User: What surface of the target does this nanobody cover? The target is a Fic family protein from Bacteroidales, possibly a single domain of it.

Target sequence: MKLILAIGVVEMSVKEMLTALELKERKSFISLYLNPAINEGYVSMLYSDSPRHPHQKYLLTIKGLAVYNEFKEMEK

Starting nanobody: QLQLVESGGGLVQAGGSMRLSCAASGTSILTNLGWHRQAPGKQRELVAKIFGDSTYYDDSVKGRFTISRDNTKNTVYLQMNSLKVEDTAVYYCAAIDYSEGVKRYWGQGTQVTVSS

Here is the predicted structure of the unmutated complex.
Amino acid sequence: MKLILAIGVVEMSVKEMLTALELKERKSFISLYLNPAINEGYVSMLYSDSPRHPHQKYLLTIKGLAVYNEFKEMEK
Amino acid sequence: QLQLVESGGGLVQAGGSMRLSCAASGTSILTNLGWHRQAPGKQRELVAKIFGDSTYYDDSVKGRFTISRDNTKNTVYLQMNSLKVEDTAVYYCAAIDYSEGVKRYWGQGTQVTVSS
């Protein structure tokens, strides 16, 4: 939810997502927010063939964008 | 295989305007298209993106640049107005193909040079 809004239509590293969400704890962020969003199909790795890519980024899927648009409409 | 071809770059005086085009060929690019730029000695940076009906602009170009697309032609455009010398860069079209996992494609780039 907050993660989807933080990413929006761009691509973010874990560091960028932590900064946007004002979080410091990388491991808990990954386990509590990032991995569930990926597993549920809202977020994807940009370099899916290389999960440990040194410049890995994350972006919304089409499903994630639909949720993002719902939240954006609610903020009107 | 998706191919992206940019056109429209060149030399322009500061304060001028220029329109970049990017045509996608091969399978459809449906939803996630963008423009990045890379100035000499700098990292490639996102300039503008269109993803579905949503758009994003870098703060440095807001109000001056407009991204748009023609879904009937699989073409994305970048209208650049009020150009500044700082906008000088190679501009790259980018697309995300979601059909078999997420994969980003790049065009070859087009040079935009803004002279004072």

Expert: It covers a loop carrying target V9, V10 and E11, the strands and loops around L46, L59 and L60, and a helix bearing I62, L65 and N69. Much of this surface is hydrophobic. All the structures and binding outcomes here are computed predictions, not measurements.

User: After the swap S54F in CDR2, does the nanobody bind more or less avidly?

Expert: Far less avidly, the prediction says. Serine hydrogen-bonds to target N69, which a phenylalanine side chain cannot do. That loss may matter, but the variant cannot be placed reliably on the target, so the cause is uncertain. Serine stays.

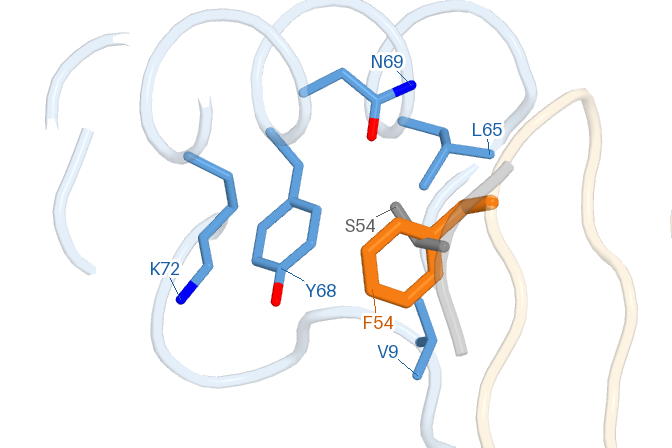
S54F, with the old side chain gray, the new one orange, and target V9, L65, Y68, N69 and K72 blue. In every panel, a dashed line is a polar contact in that particular model; the discussion ignores those that don't recur across predictions.

User: Does the T55N variant bind more tightly than the starting design?

Expert: No, it is predicted to bind much less tightly. This CDR2 threonine only grazes target V9, and the variant has no dependable docking. So slight a contact does not explain the drop.

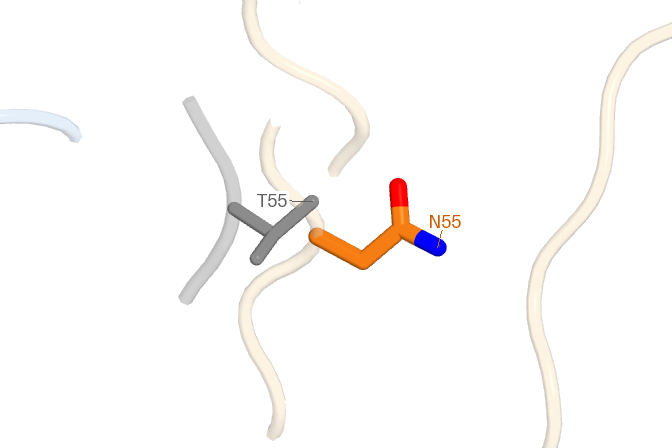
T55N, with no target residue near enough to draw.

User: Does T31I in CDR1 damage the interface?

Expert: No, predicted binding benefits. Threonine only brushes target I62, whereas isoleucine rests against L65, plausibly a better match for the helix's hydrophobic face. Binder S54 loses its bond to target N69, and binder Y56 its contact with V9, yet this becomes the best design so far.

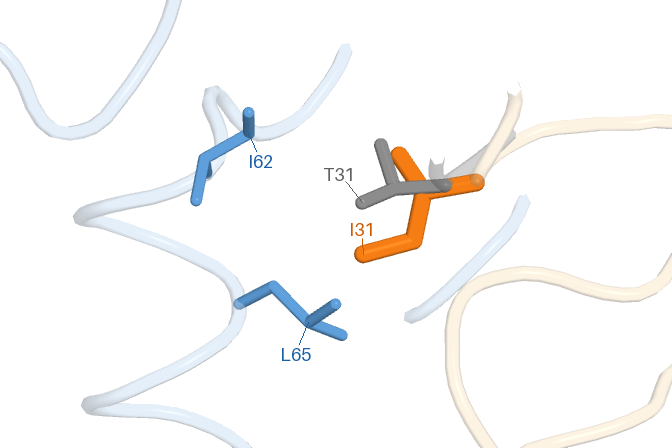
T31I beside target I62 and L65.

User: Would adding R104Y make a stronger or a weaker candidate?

Expert: A far weaker one, as modelled. This CDR3 arginine forms a salt bridge with target E11, lies against L46 and hydrogen-bonds to Y47. Tyrosine yields no convincing complex, probably in part because the positive charge is gone.

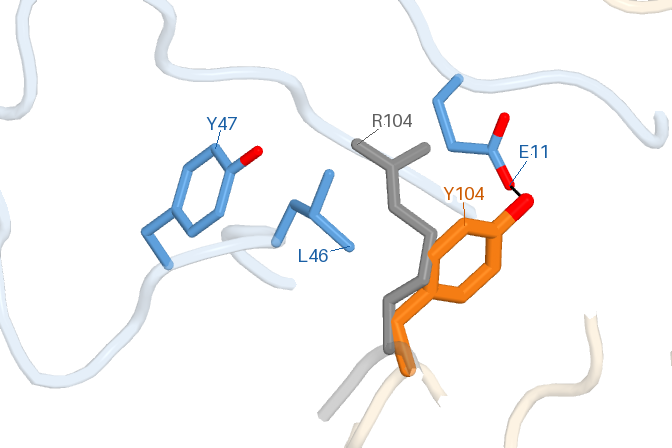
R104Y beside target E11, L46 and Y47.

User: Is Y98L likely to hurt the interaction?

Expert: Yes, it is expected to hurt badly. In CDR3, tyrosine hydrogen-bonds to the backbone of target L60 and presses on T61 and I62. Leucine is shorter and has neither ring nor hydroxyl, which may be why no clear binding position emerges.

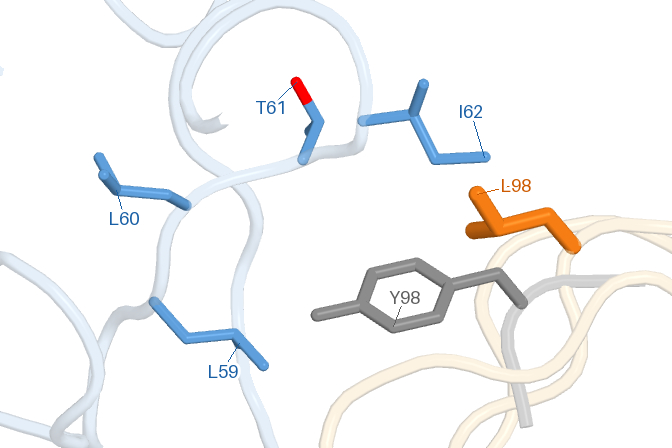
Y98L beside target L59, L60, T61 and I62.

User: After I96H in CDR3, is binding more or less avid?

Expert: Much less avid, by prediction. Both side chains contact target L59. Histidine adds a hydrogen bond to E11, and binder S54 regains its bond to N69. However, binder K49 loses its salt bridge with E11, and binder V102 its contact with target L46. The new bonds seem a poor trade.

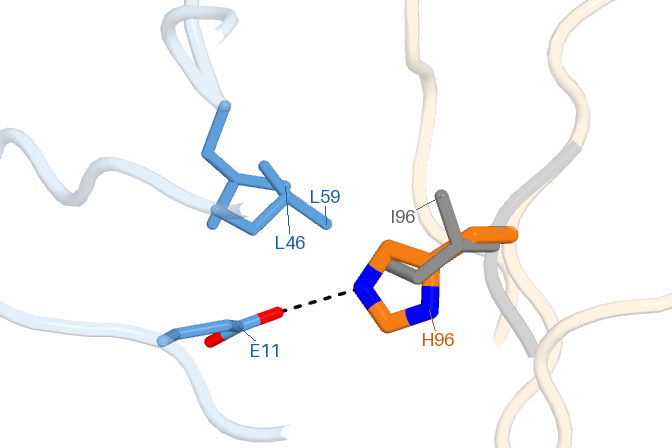
I96H beside target E11, L46 and L59.

User: Does the F51Y variant bind more tightly than the best design so far?

Expert: No, less tightly in the model. This CDR2 phenylalanine nestles against target V9, L60 and L65. Tyrosine keeps V9 and L65 and hydrogen-bonds to the backbone of L60 and T61. Elsewhere, binder S54 bonds to N69 and binder V102 leaves target S44. Burying a hydroxyl may cost more than its bonds repay.

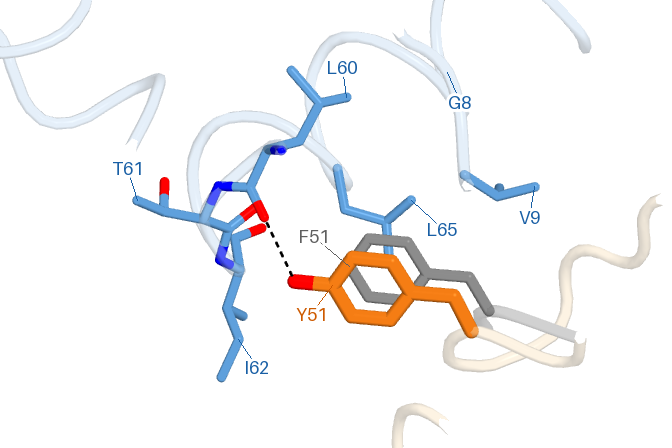
F51Y beside target V9, L60, T61 and L65.

User: Does F51L damage the interface?

Expert: Yes, predicted binding suffers greatly, and the variant has no trustworthy placement. Leucine is hydrophobic too, so that property alone seems insufficient beside target V9, L60 and L65.

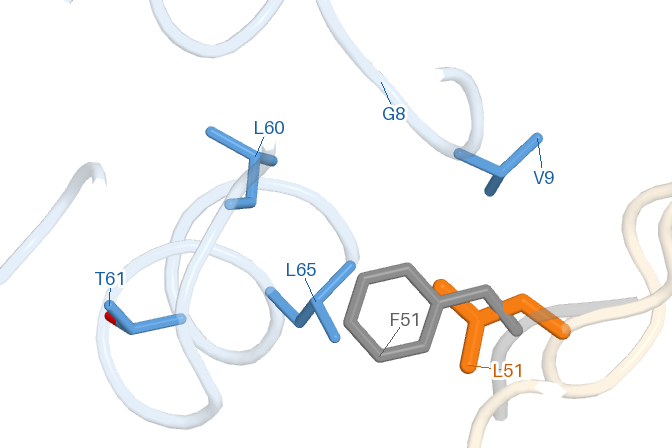
F51L beside target V9, L60 and L65.

User: Would F51V be a stronger or a weaker candidate?

Expert: Neither; computed binding is about equivalent. Valine keeps target V9 and L65 while giving up L60, so a ring appears dispensable. The contacts do not explain why valine is tolerated when leucine is not. Phenylalanine stays.

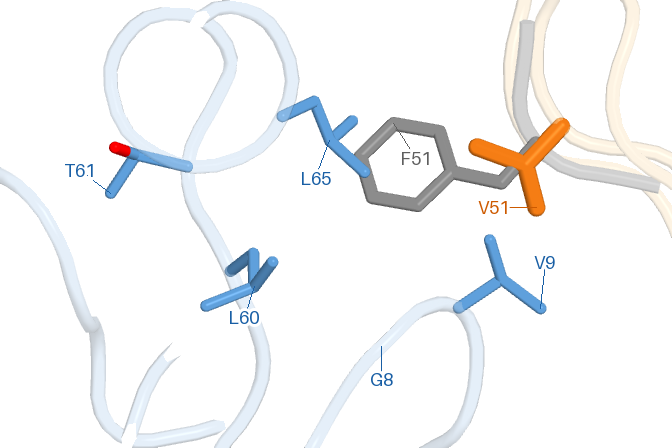
F51V beside target V9, L60 and L65.

User: With binder I31 in place, is S54F likely to hurt the interaction?

Expert: No, it is predicted to help, and it is carried forward. Serine here hydrogen-bonds to target K72, while phenylalanine spreads across V9, L65, Y68, N69 and K72. Only T31I separates this trial from the first. Perhaps it shifts the nanobody enough for the ring to lie along the helix.

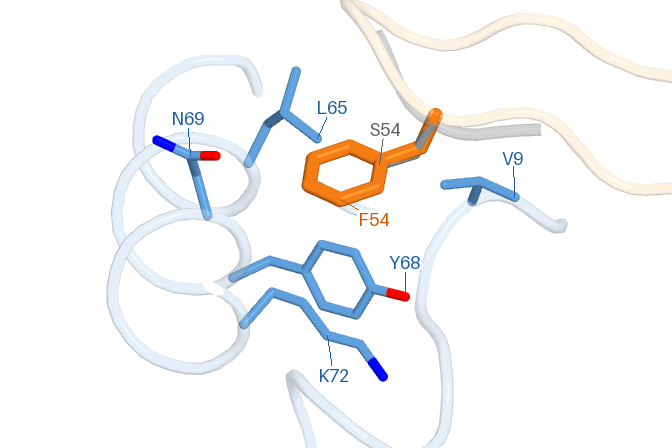
S54F beside target V9, L65, Y68, N69 and K72.

User: After K49Y in CDR2, does the nanobody bind more or less avidly?

Expert: Far less avidly, according to the prediction. Lysine makes a salt bridge with target E11, and the tyrosine variant finds no reliable fit. As with binder R104, removing a positive partner of E11 is a likely cause.

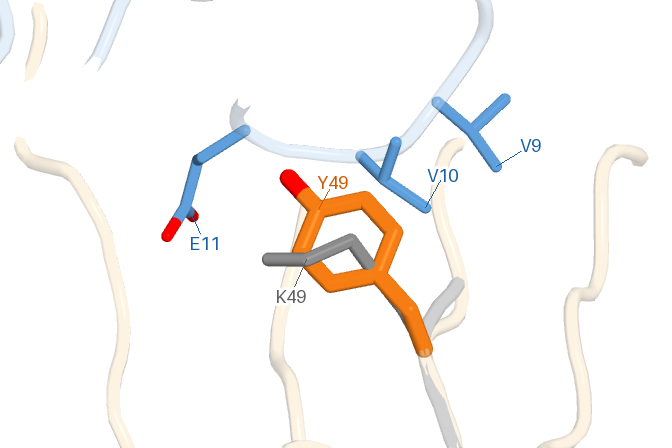
K49Y laid onto the earlier design's pose, beside target V9, V10 and E11.

User: Does the G52N variant bind more tightly than the best design so far?

Expert: No, modelled binding is much looser. Either residue at this CDR2 position only skims target L65, but with asparagine, binder F51 loses contact with L60. Glycine may permit a loop shape that seats its neighbour well.

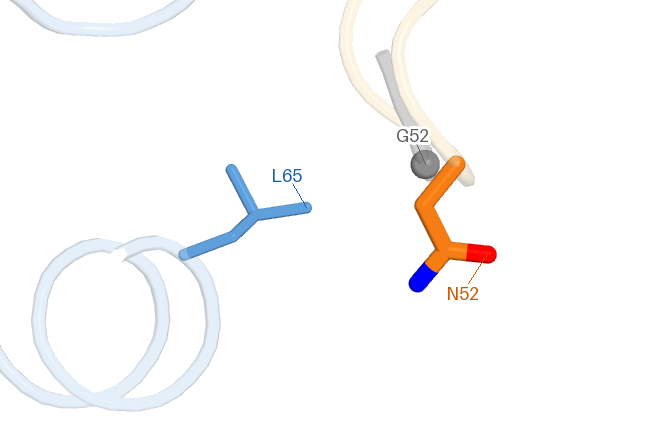
G52N beside target L65.

User: Does N32L in CDR1 damage the interface?

Expert: Yes, binding is expected to suffer severely. Asparagine makes only glancing contact with target L59, and the variant's placement is uncertain, so the contacts leave this unexplained.

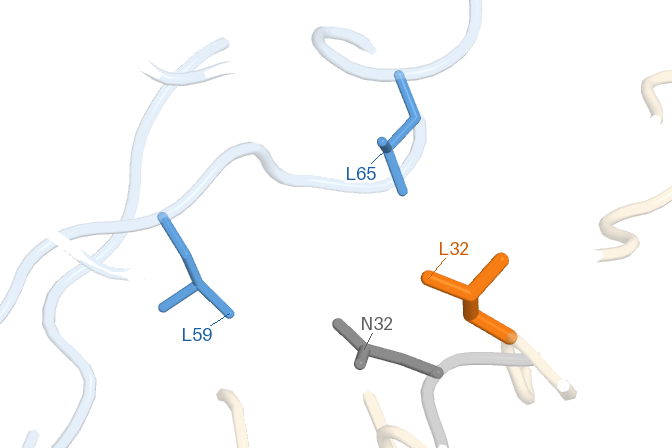
N32L beside target L59 and L65.

User: Would F51I make a stronger or a weaker candidate?

Expert: A much weaker one, by prediction. The ring that meets target V9, L60 and L65 is removed, and no credible complex results. Branching near the backbone cannot alone explain this, since valine shares it, though the valine trial has serine at binder position 54.

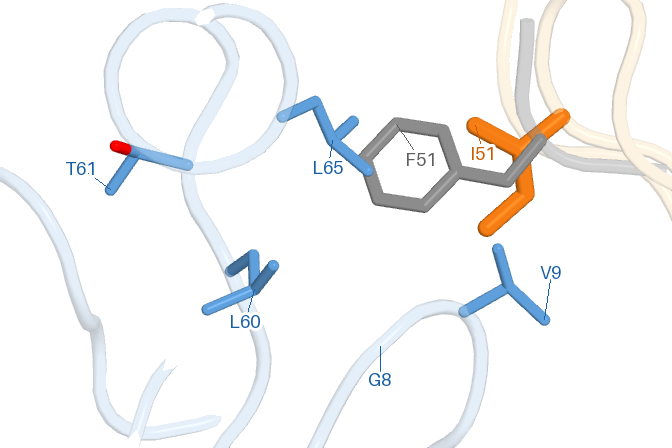
F51I beside target V9, L60 and L65.

User: Is I31L likely to hurt the interaction?

Expert: Yes, predicted binding falls sharply. In the best design so far, isoleucine only brushes target L65, while leucine sits against I62. That apparent gain does not account for the fall, so side-chain shape may matter in subtler ways.

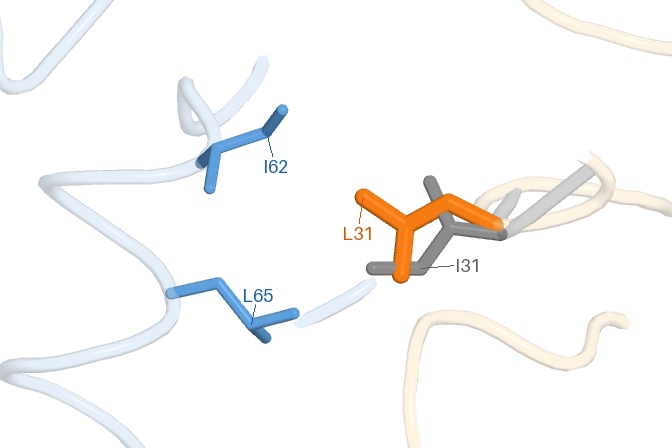
I31L beside target I62 and L65.

User: After L33V in CDR1, is binding more or less avid?

Expert: More avid, as computed, and the swap is kept. Neither residue touches the target consistently, but binder K49 gains packing against target V9 and E11. The smaller valine may act indirectly, letting the lysine settle closer.

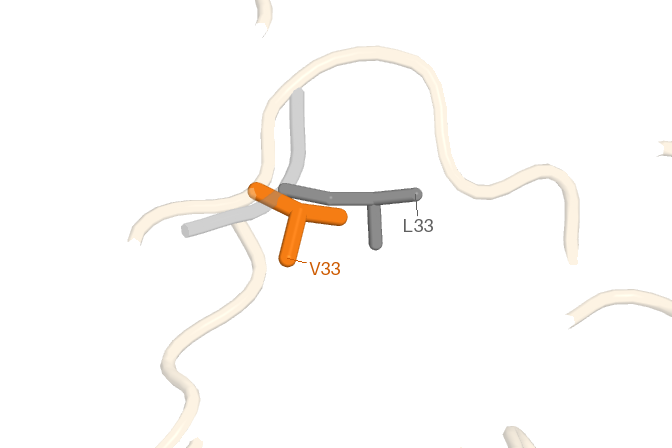
L33V, with no target residue near enough to draw.

User: Which design comes out best overall?

Expert: The one carrying T31I, L33V and S54F. It is predicted to bind far better than the start, with moderate confidence in the modelled interface.

Its sequence: QLQLVESGGGLVQAGGSMRLSCAASGTSILINVGWHRQAPGKQRELVAKIFGDFTYYDDSVKGRFTISRDNTKNTVYLQMNSLKVEDTAVYYCAAIDYSEGVKRYWGQGTQVTVSS

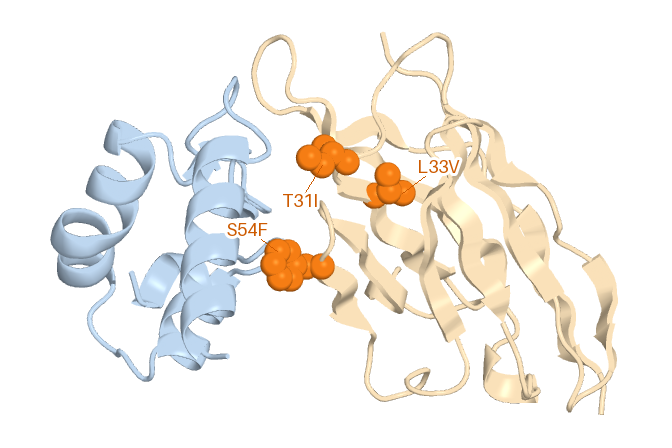
The whole final complex, with the target pale blue, the binder pale orange and the side chains changed by T31I, L33V and S54F as orange spheres.

User: What does this target want from a binder?

Expert: The predictions favor positive side chains at binder positions 49 and 104, both paired with target E11. Along the target's helix and neighbouring V9, they favor particular hydrophobic shapes: isoleucine at binder position 31, phenylalanine at 51 (valine does about as well where tried), and phenylalanine at 54 once I31 is present.

They also favor binder Y98, which combines packing with a hydrogen bond to the backbone of target L60, and nonpolar I96 against target L59. Binder Y56 and V102 add further packing, though no swap tests them. Just behind the interface, valine is preferred to leucine at 33.

The predictions argue against removing either positive charge, putting leucine at 31, 51 or 98, or putting isoleucine at 51. They also disfavor the polar swaps tried at 51 and 96, even though these add hydrogen bonds. Binder N32, G52 and T55 are best left alone: each hardly meets the target, yet the swap tried at each is costly.